A nanobody against the Methanothrix UPF0235 protein Mthe_1512

The binder covers a patch of helices and neighbouring loops on Mthe_1512, where nonpolar side chains lie among charged ones. All structures and binding effects here are computational predictions, with no experimental measurements behind them.

Target sequence: MKSLIVNFLSQCCEYAVVKTLDDAIERHPDGVVLHIDVIPGSSELVVPAGFNAWRGSIEVRLTERADKGKANRQLLQEISRAFGLTQGDVEIMSGHRSQRKVVLMRGIDAESVLAALRRSIR

Starting nanobody sequence: QVQLVETGGGLVQAGGSLRLSCATSGFIDDIFFRGWYRQAPGKERELVASIISSGRTNYADSVKGRFTISRDNAKNTISLEMNSLKPDDTAVYYCNIKTGLGDAHQNWGQGTQVTVSS

Structure prediction before any mutation:
């Protein structure tokens, strides 16, 4: 009983271990995948707005509402601007109808993305 | 305080070449991005070419095969070799560096005019 309870609590504590900025990015043959939590309809545009340690995602505040793809278009524009990418190098791979986005950035490497994120997020 | 100064702009006939140079003064750590942007009258500023800290380069489709970005860390310069110039390349060219994300983490030069006549 105590051994099973201690093991369960240990697993729960280990499972609750927070993620790091490394967990928000993935290497891809064409570039880097970025995991993003979008907060649409904000009073200010903030890129990045923070890091969600539970999901391992970059938080982004957008001023466009989640309406008729407006927030998605703003997200792609702002990510490309932030990382200095050309138009068309940034695409949503999944989560088009979700605040949780998976975004591919072409022509950039993971080390450069991670360095930029670390500089920008305390 | 960091300053970026572009040189090498001018008037050139279509098919010609120019080399832009950007001198960086002041102390900057952790530059992840160095790039050239351009802005034609009535158009938005667009990324033309970039080189990131790993040395990987990126180019706008409109300039691929014609433009080459390079850096010289010893001289703190960023260069753009522009060949086979077209009238559509006419714009003010700006040097840019990024140390992080957002406007607060980047620096711009004042720009240099490139004019390509037919």
């Amino acid at each position: 009983m105590k051994s099973l309870i201690v093991n369960f609590l240990s697993q729960c504590c280990e499972y609750a271990v927070v993620k790091t900025l490394d967990d928000a990015i993935e290497r891809h043959p064409d570039g880097v995948v970025l995991h993003i939590d979008v907060i649409p309809g904000s009073s200010e545009l903030v890129v990045p707005a923070g890091f969600n340690a539970w999901r391992g995602s970059i938080e982004v505040r957008l001023t466009e509402r989640a309406d008729k793809g407006k927030a998605n278009r703003q997200l792609l524009q702002e990510i490309s601007r932030a990382f200095g990418l050309t138009q068309g190098d940034v695409e949503i791979m999944s989560g088009h109808r979700s605040q949780r986005k998976v975004v591919l950035m072409r022509g950039i490497d993971a080390e450069s993305v991670l360095a930029a994120l670390r500089r920008s997020i305390r | 305080q960091v300053q970026l100064v572009e040189t090498g702009g001018g008037l050139v006939q279509a098919g010609g070449s120019l080399r832009l140079s950007c001198a960086t003064s002041g102390f900057i750590d952790d530059i992840f991005f160095r790039g050239w942007y351009r802005q034609a009258p009535g158009k938005e500023r667009e990324l033309v070419a970039s080189i990131i800290s790993s040395g990987r380069t990126n180019y706008a489709d409109s300039v691929k095969g014609r433009f080459t970005i390079s850096r010289d860390n010893a001289k703190n310069t960023i260069s753009l070799e522009m060949n086979s110039l077209k009238p559509d390349d006419t714009a003010v060219y700006y040097c840019n560096i990024k140390t992080g994300l957002g406007d607060a983490h980047q620096n711009w030069g004042q720009g240099t005019q490139v004019t390509v006549s037919s």

Numbering is sequential along each chain, not by an antibody scheme. Replacements are always in the binder, and each variant is compared with the parent sequence, the best design up to that point.

The CDR3 replacement K98F is classed as strongly affinity-reducing in the prediction. K98 only grazes target R81, A82 and G84, yet with phenylalanine no reliable pose emerges. A rigid ring may not fit where a flexible lysine does.

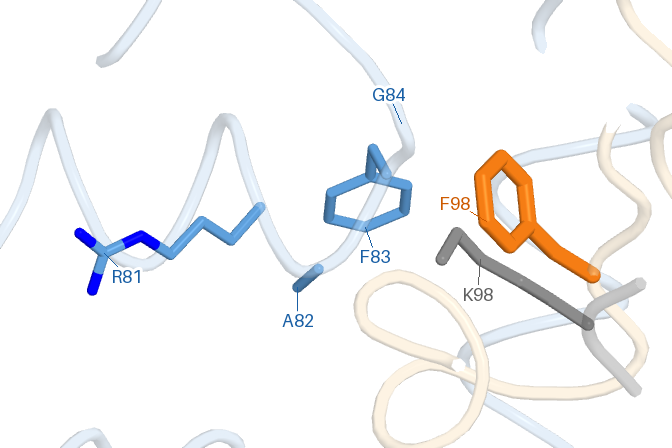
K98F beside target R81, A82, F83 and G84, with the old side chain gray, the new one orange and target residues blue. These views use one predicted model apiece and draw its polar contacts as dashes; some don't hold up in repeat predictions, and the text doesn't count them.

Predicted engagement of the target by the S50L variant wanes sharply. S50, in CDR2, just brushes target G84, and leucine leaves the complex without a dependable model. The light contact may conceal a tight space.

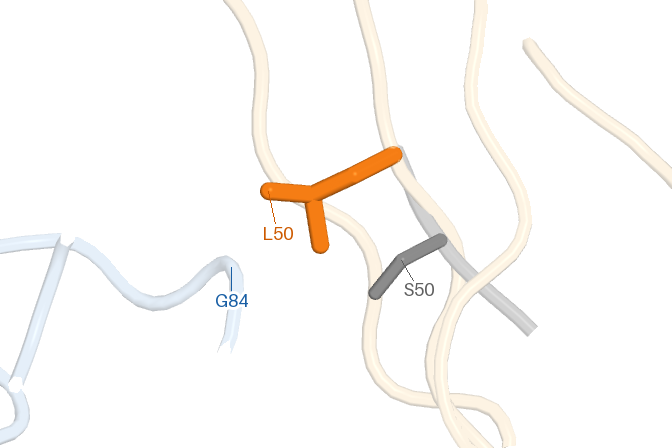
S50L beside target G84.

Consider Y59S, in CDR2. Relative to the parent sequence, predicted affinity is neither raised nor lowered. Tyrosine hardly reaches target T86 and serine makes no lasting contact, so the ring seems to contribute little. The parent sequence stays.

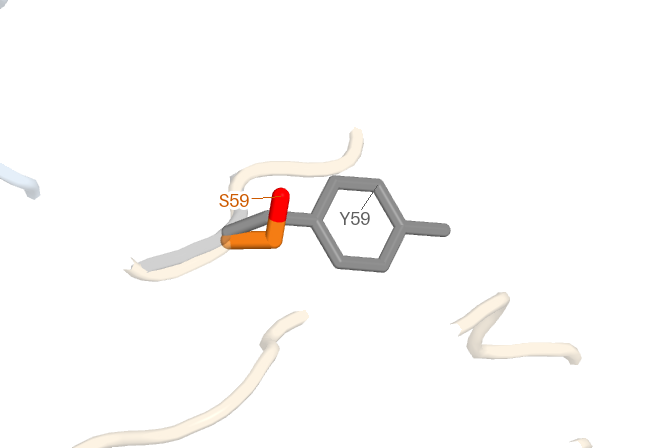
Y59S, with the old binder laid onto the new pose and no target residue close enough to draw.

L101F is expected to weaken binding greatly. L101, in CDR3, nestles against target P48, A82, F83, A116 and S120, and its backbone hydrogen-bonds to S120. Phenylalanine is also hydrophobic but yields no credible pose, suggesting that shape matters in this largely nonpolar pocket.

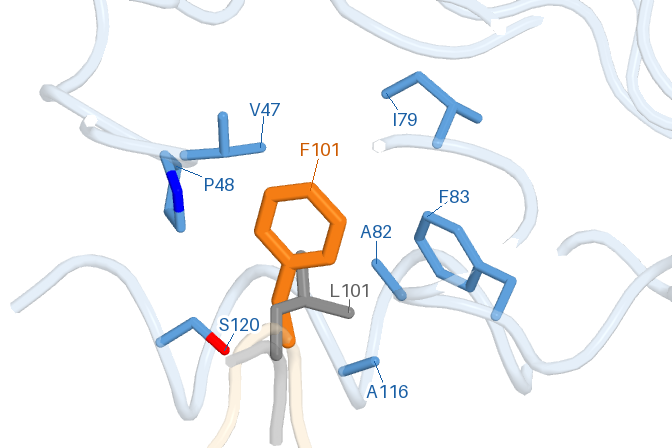
L101F among target residues including P48, A82, F83, A116 and S120.

There is reason to expect that Y59I makes binding neither stronger nor weaker. Like serine, isoleucine gives up the faint contact with target T86 and finds no steady substitute. Position 59 appears peripheral, and tyrosine is retained.

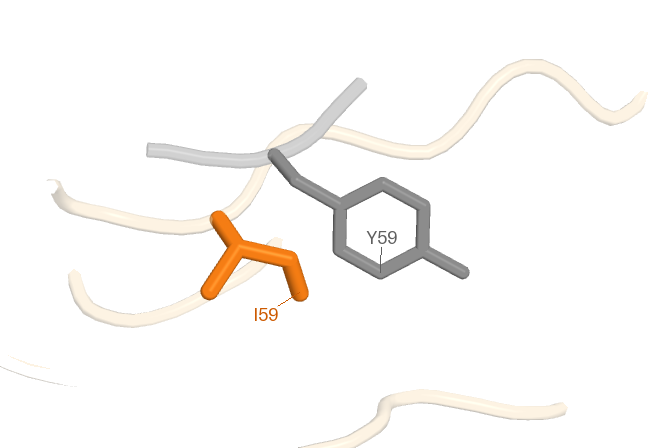
Y59I, with no target residue near enough to show.

The CDR1 pair D30S and F33T is classed as affinity-reducing in the prediction. Binder D30 loses its salt bridge to target R119, which serine merely skims. F33 rests on target G84, whereas the smaller threonine only brushes F83 and G84. Binder S50 gains a hydrogen bond to the G84 backbone, evidently too little to compensate. Either replacement could be responsible.

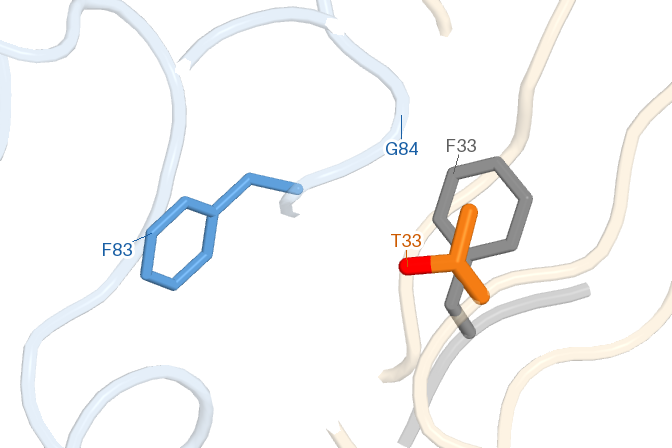
F33T beside target F83 and G84.

Modelled engagement of the target by the I52N variant intensifies. In CDR2, I52 lies against target I108, while asparagine only grazes G107 and I108. Binder framework residue L47 also loses its packing on target L85. These contacts do not explain the gain. I52N enters the parent sequence.

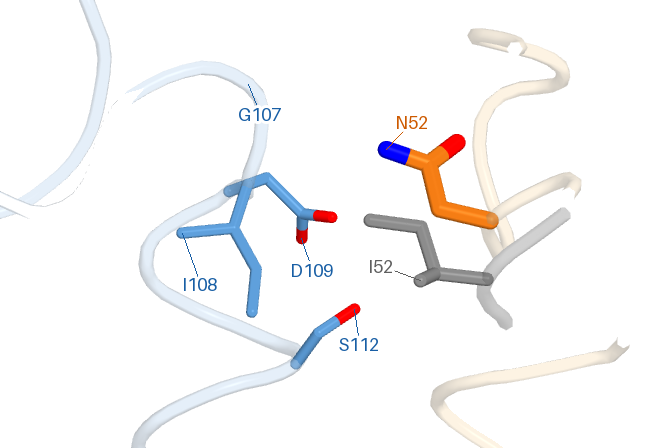
I52N beside target G107, I108, D109 and S112.

Consider F33W together with G100Q. Predicted affinity is greatly lowered. Tryptophan keeps the packing on target G84 and adds a hydrogen bond to its backbone. In CDR3, glutamine stays as lightly in touch with target A116, R119 and S120 as glycine. Binder K98 gains packing on G84 and binder D103 a salt bridge to target R81, while binder H105 leaves R119. The contacts give no clear cause, and this variant cannot separate the replacements.

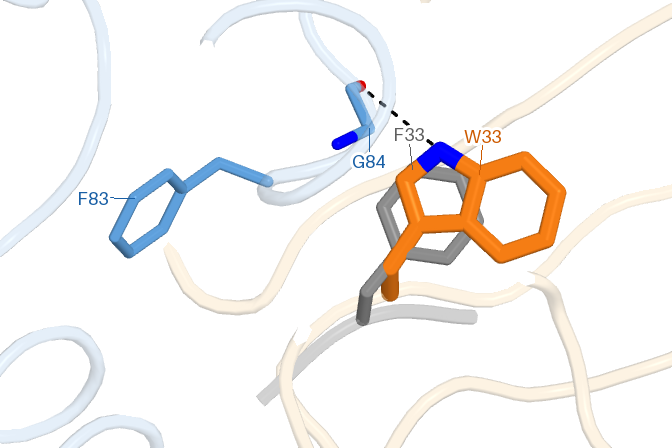
F33W, from the paired variant, beside target F83 and G84.

G100A is expected to weaken binding severely. Glycine sits lightly against target A116, R119 and S120, and adding just a methyl group leaves no trustworthy pose. The loop may need a backbone conformation that glycine adopts most easily, next to the pocket-filling L101.

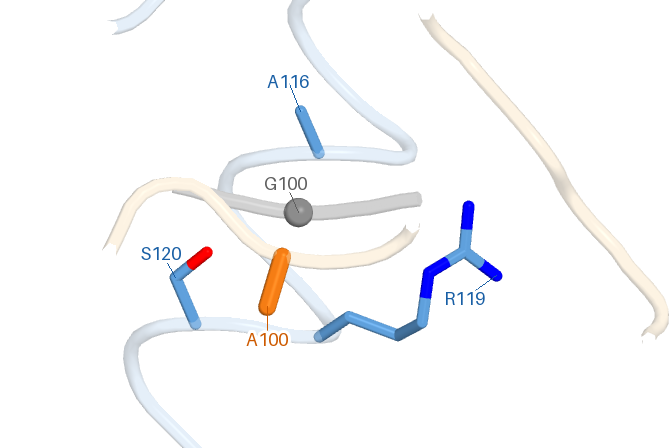
G100A beside target A116, R119 and S120.

There is reason to expect that L101Y makes binding much weaker. Leucine fits against target P48, A82, F83 and S120, with its backbone bonded to S120, but tyrosine produces no convincing complex. With both aromatics faring badly, the pocket probably suits a compact, branched side chain.

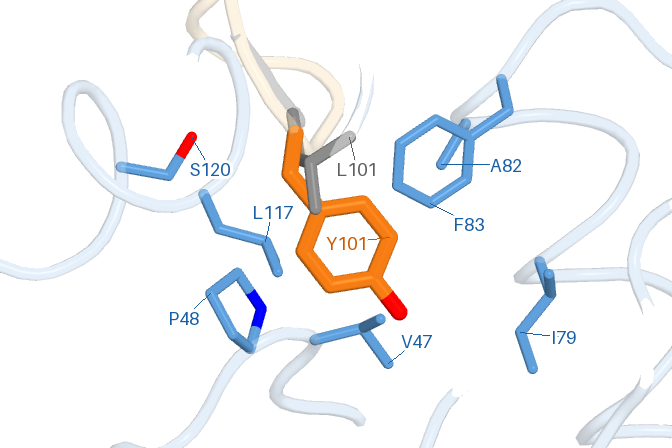
L101Y among target residues including P48, A82, F83 and S120.

The combination of F32V and S50P is classed as strongly affinity-reducing in the prediction. F32, in CDR1, covers target F83, S112 and A116, and S50 brushes G84; the variant has no reliable pose. Valine offers less nonpolar surface and proline may distort the strand, but neither effect is isolated.

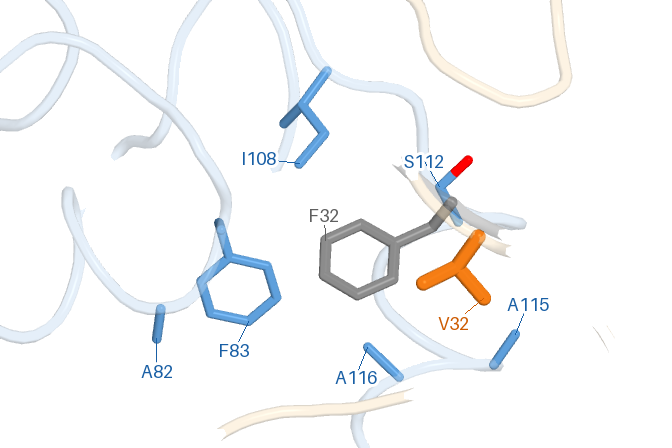
F32V among target residues including F83, S112 and A116.

Predicted engagement of the target by the variant with F33W alone falls steeply. Tryptophan again preserves the packing on target G84 and hydrogen-bonds to its backbone. This replacement is thus enough for a large loss without G100Q. The larger ring may be awkward to accommodate, though the contacts do not show why.

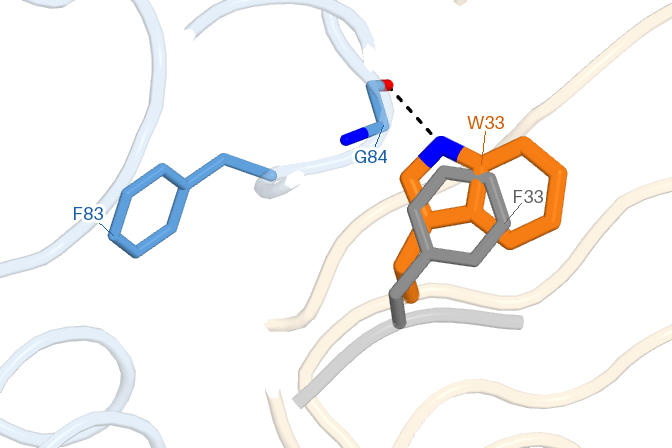
F33W alone, beside target F83 and G84.

Consider G100S. Relative to the parent sequence, computed affinity is lowered. Serine presses on target R119, which glycine only skims. Binder D30 gains packing on R119, L47 regains target L85, and N52 hydrogen-bonds to target D109. However, binder H105 loses its packing on R119, and binder D29 its backbone hydrogen bond to that residue. A side chain here may shift the loops around R119, although serine costs less than alanine, so size alone is no explanation.

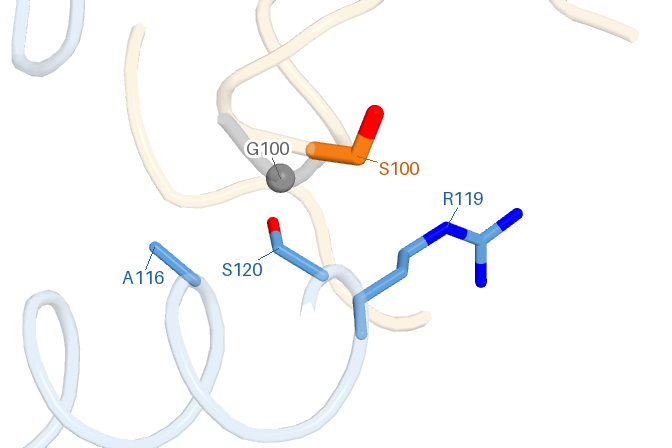
G100S beside target A116, R119 and S120.

R56K is expected to improve binding. In CDR2, both side chains lie against target G107, but lysine also forms a salt bridge with target D89. Its shorter side chain may place the positive charge better. R56K joins I52N in the parent sequence.

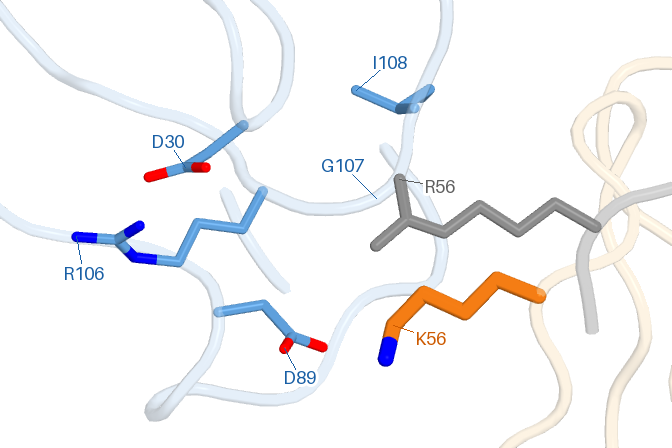
R56K among target residues including D89, G107 and I108.

There is reason to expect that S50H makes binding far weaker. The light touch of serine on target G84 gives way to an unreliable pose. Leucine and histidine differ in polarity but are both larger than serine, which points to limited room.

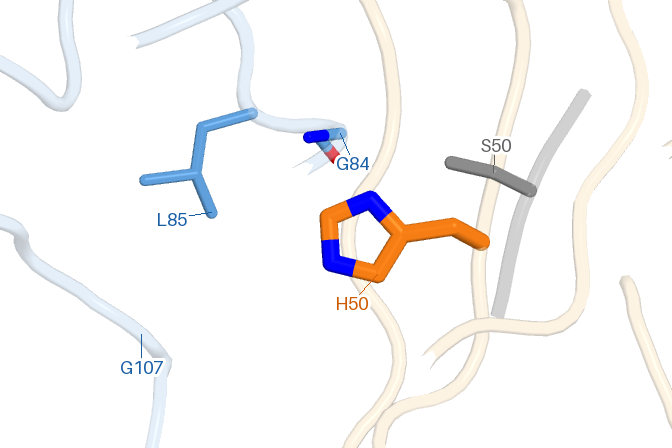
S50H beside target G84, L85 and G107.

K56G is classed as affinity-reducing in the prediction. Glycine gives up both the salt bridge to target D89 and the packing on G107. Binder N52 and S53 lose hydrogen bonds to the target G107 backbone and D109, respectively, and binder D30 leaves target A115. Binder L47 and L101 gain packing on target L85 and A116, apparently not enough. A long side chain at 56 may help seat CDR2.

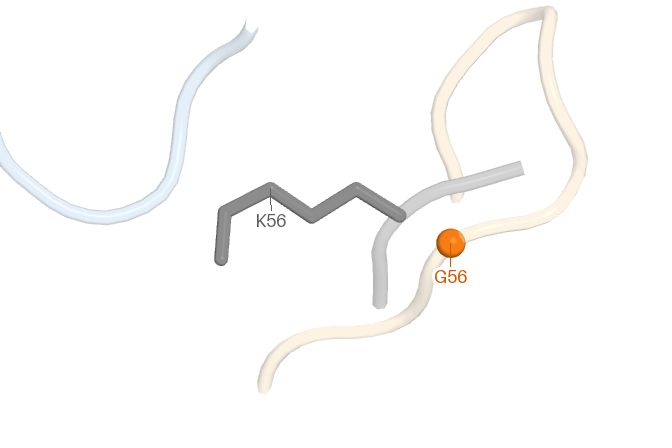
K56G, with the old binder laid onto the new pose and no target residue within drawing range.

Modelled engagement of the target by the variant combining N52F and S54G intensifies. In CDR2, phenylalanine trades the hydrogen bond from N52 to the target G107 backbone for packing on L85, I108 and S112. S54 hydrogen-bonds to the side chain and backbone of target D109, whereas G54 uses its own backbone to bond with D109 and S112. Binder F32 and the S53 backbone gain contacts with S112, and L47 returns to target L85. Binder D29 and D30 lose their hydrogen bond and salt bridge to target R119, and D30 leaves target A115. The ring may cover nonpolar surface while glycine lets the loop settle closer, but neither can take the credit alone. Both are kept.

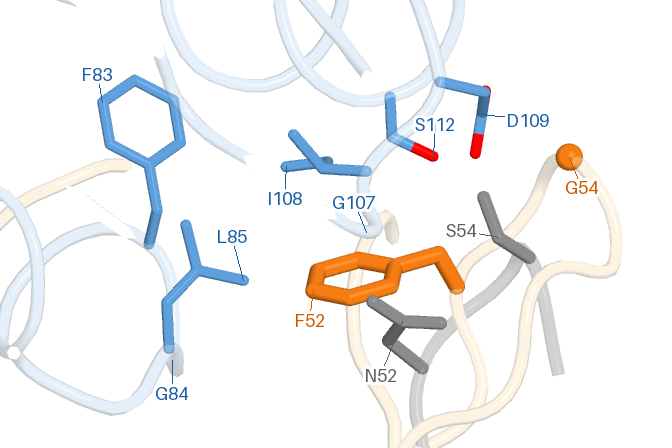
N52F and S54G among target residues including L85, G107, I108, D109 and S112.

The best design overall carries I52F (by way of asparagine), S54G and R56K. It is predicted to bind far better than the start, and its interface is modelled with confidence.

Final nanobody sequence: QVQLVETGGGLVQAGGSLRLSCATSGFIDDIFFRGWYRQAPGKERELVASIFSGGKTNYADSVKGRFTISRDNAKNTISLEMNSLKPDDTAVYYCNIKTGLGDAHQNWGQGTQVTVSS

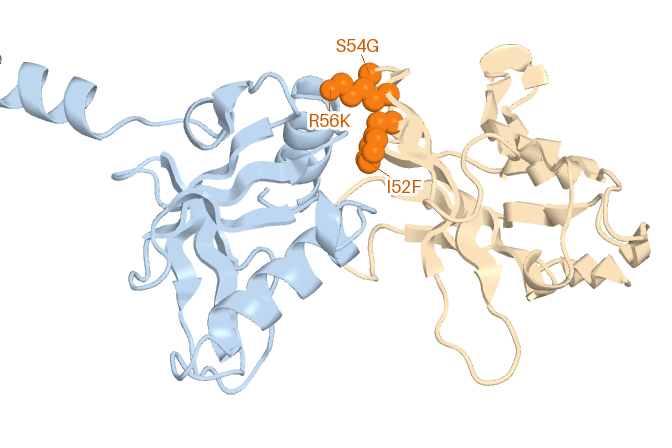
The whole final complex, with the target pale blue, the binder pale orange and side chains that differ from the start as orange spheres.

For this target, the predictions favor a nonpolar centre: binder L101 in the pocket formed by target P48, A82, F83, A116 and S120, F32 over F83 and A116, F33 on G84, and framework L47 on L85. In CDR2 they favor F52 on target L85 and I108 together with G54, with binder S53 and G54 hydrogen-bonding to S112 and G54 also to D109. Lysine is preferred at 56, where it finally packs on target G107 and I108 without the earlier salt bridge, while binder N58 bonds to the G107 backbone. In CDR3, D103 pairs with target R81 and H105 rests on R119.

The predictions also favor keeping serine at binder position 50, lysine at 98 and glycine at 100, despite their faint contacts, whereas 59 tolerates both replacements tried. They argue against aromatics at 98 or 101, tryptophan at 33, bulk at 50 and glycine at 56. An added hydrogen bond is not in itself a sign of better predicted binding.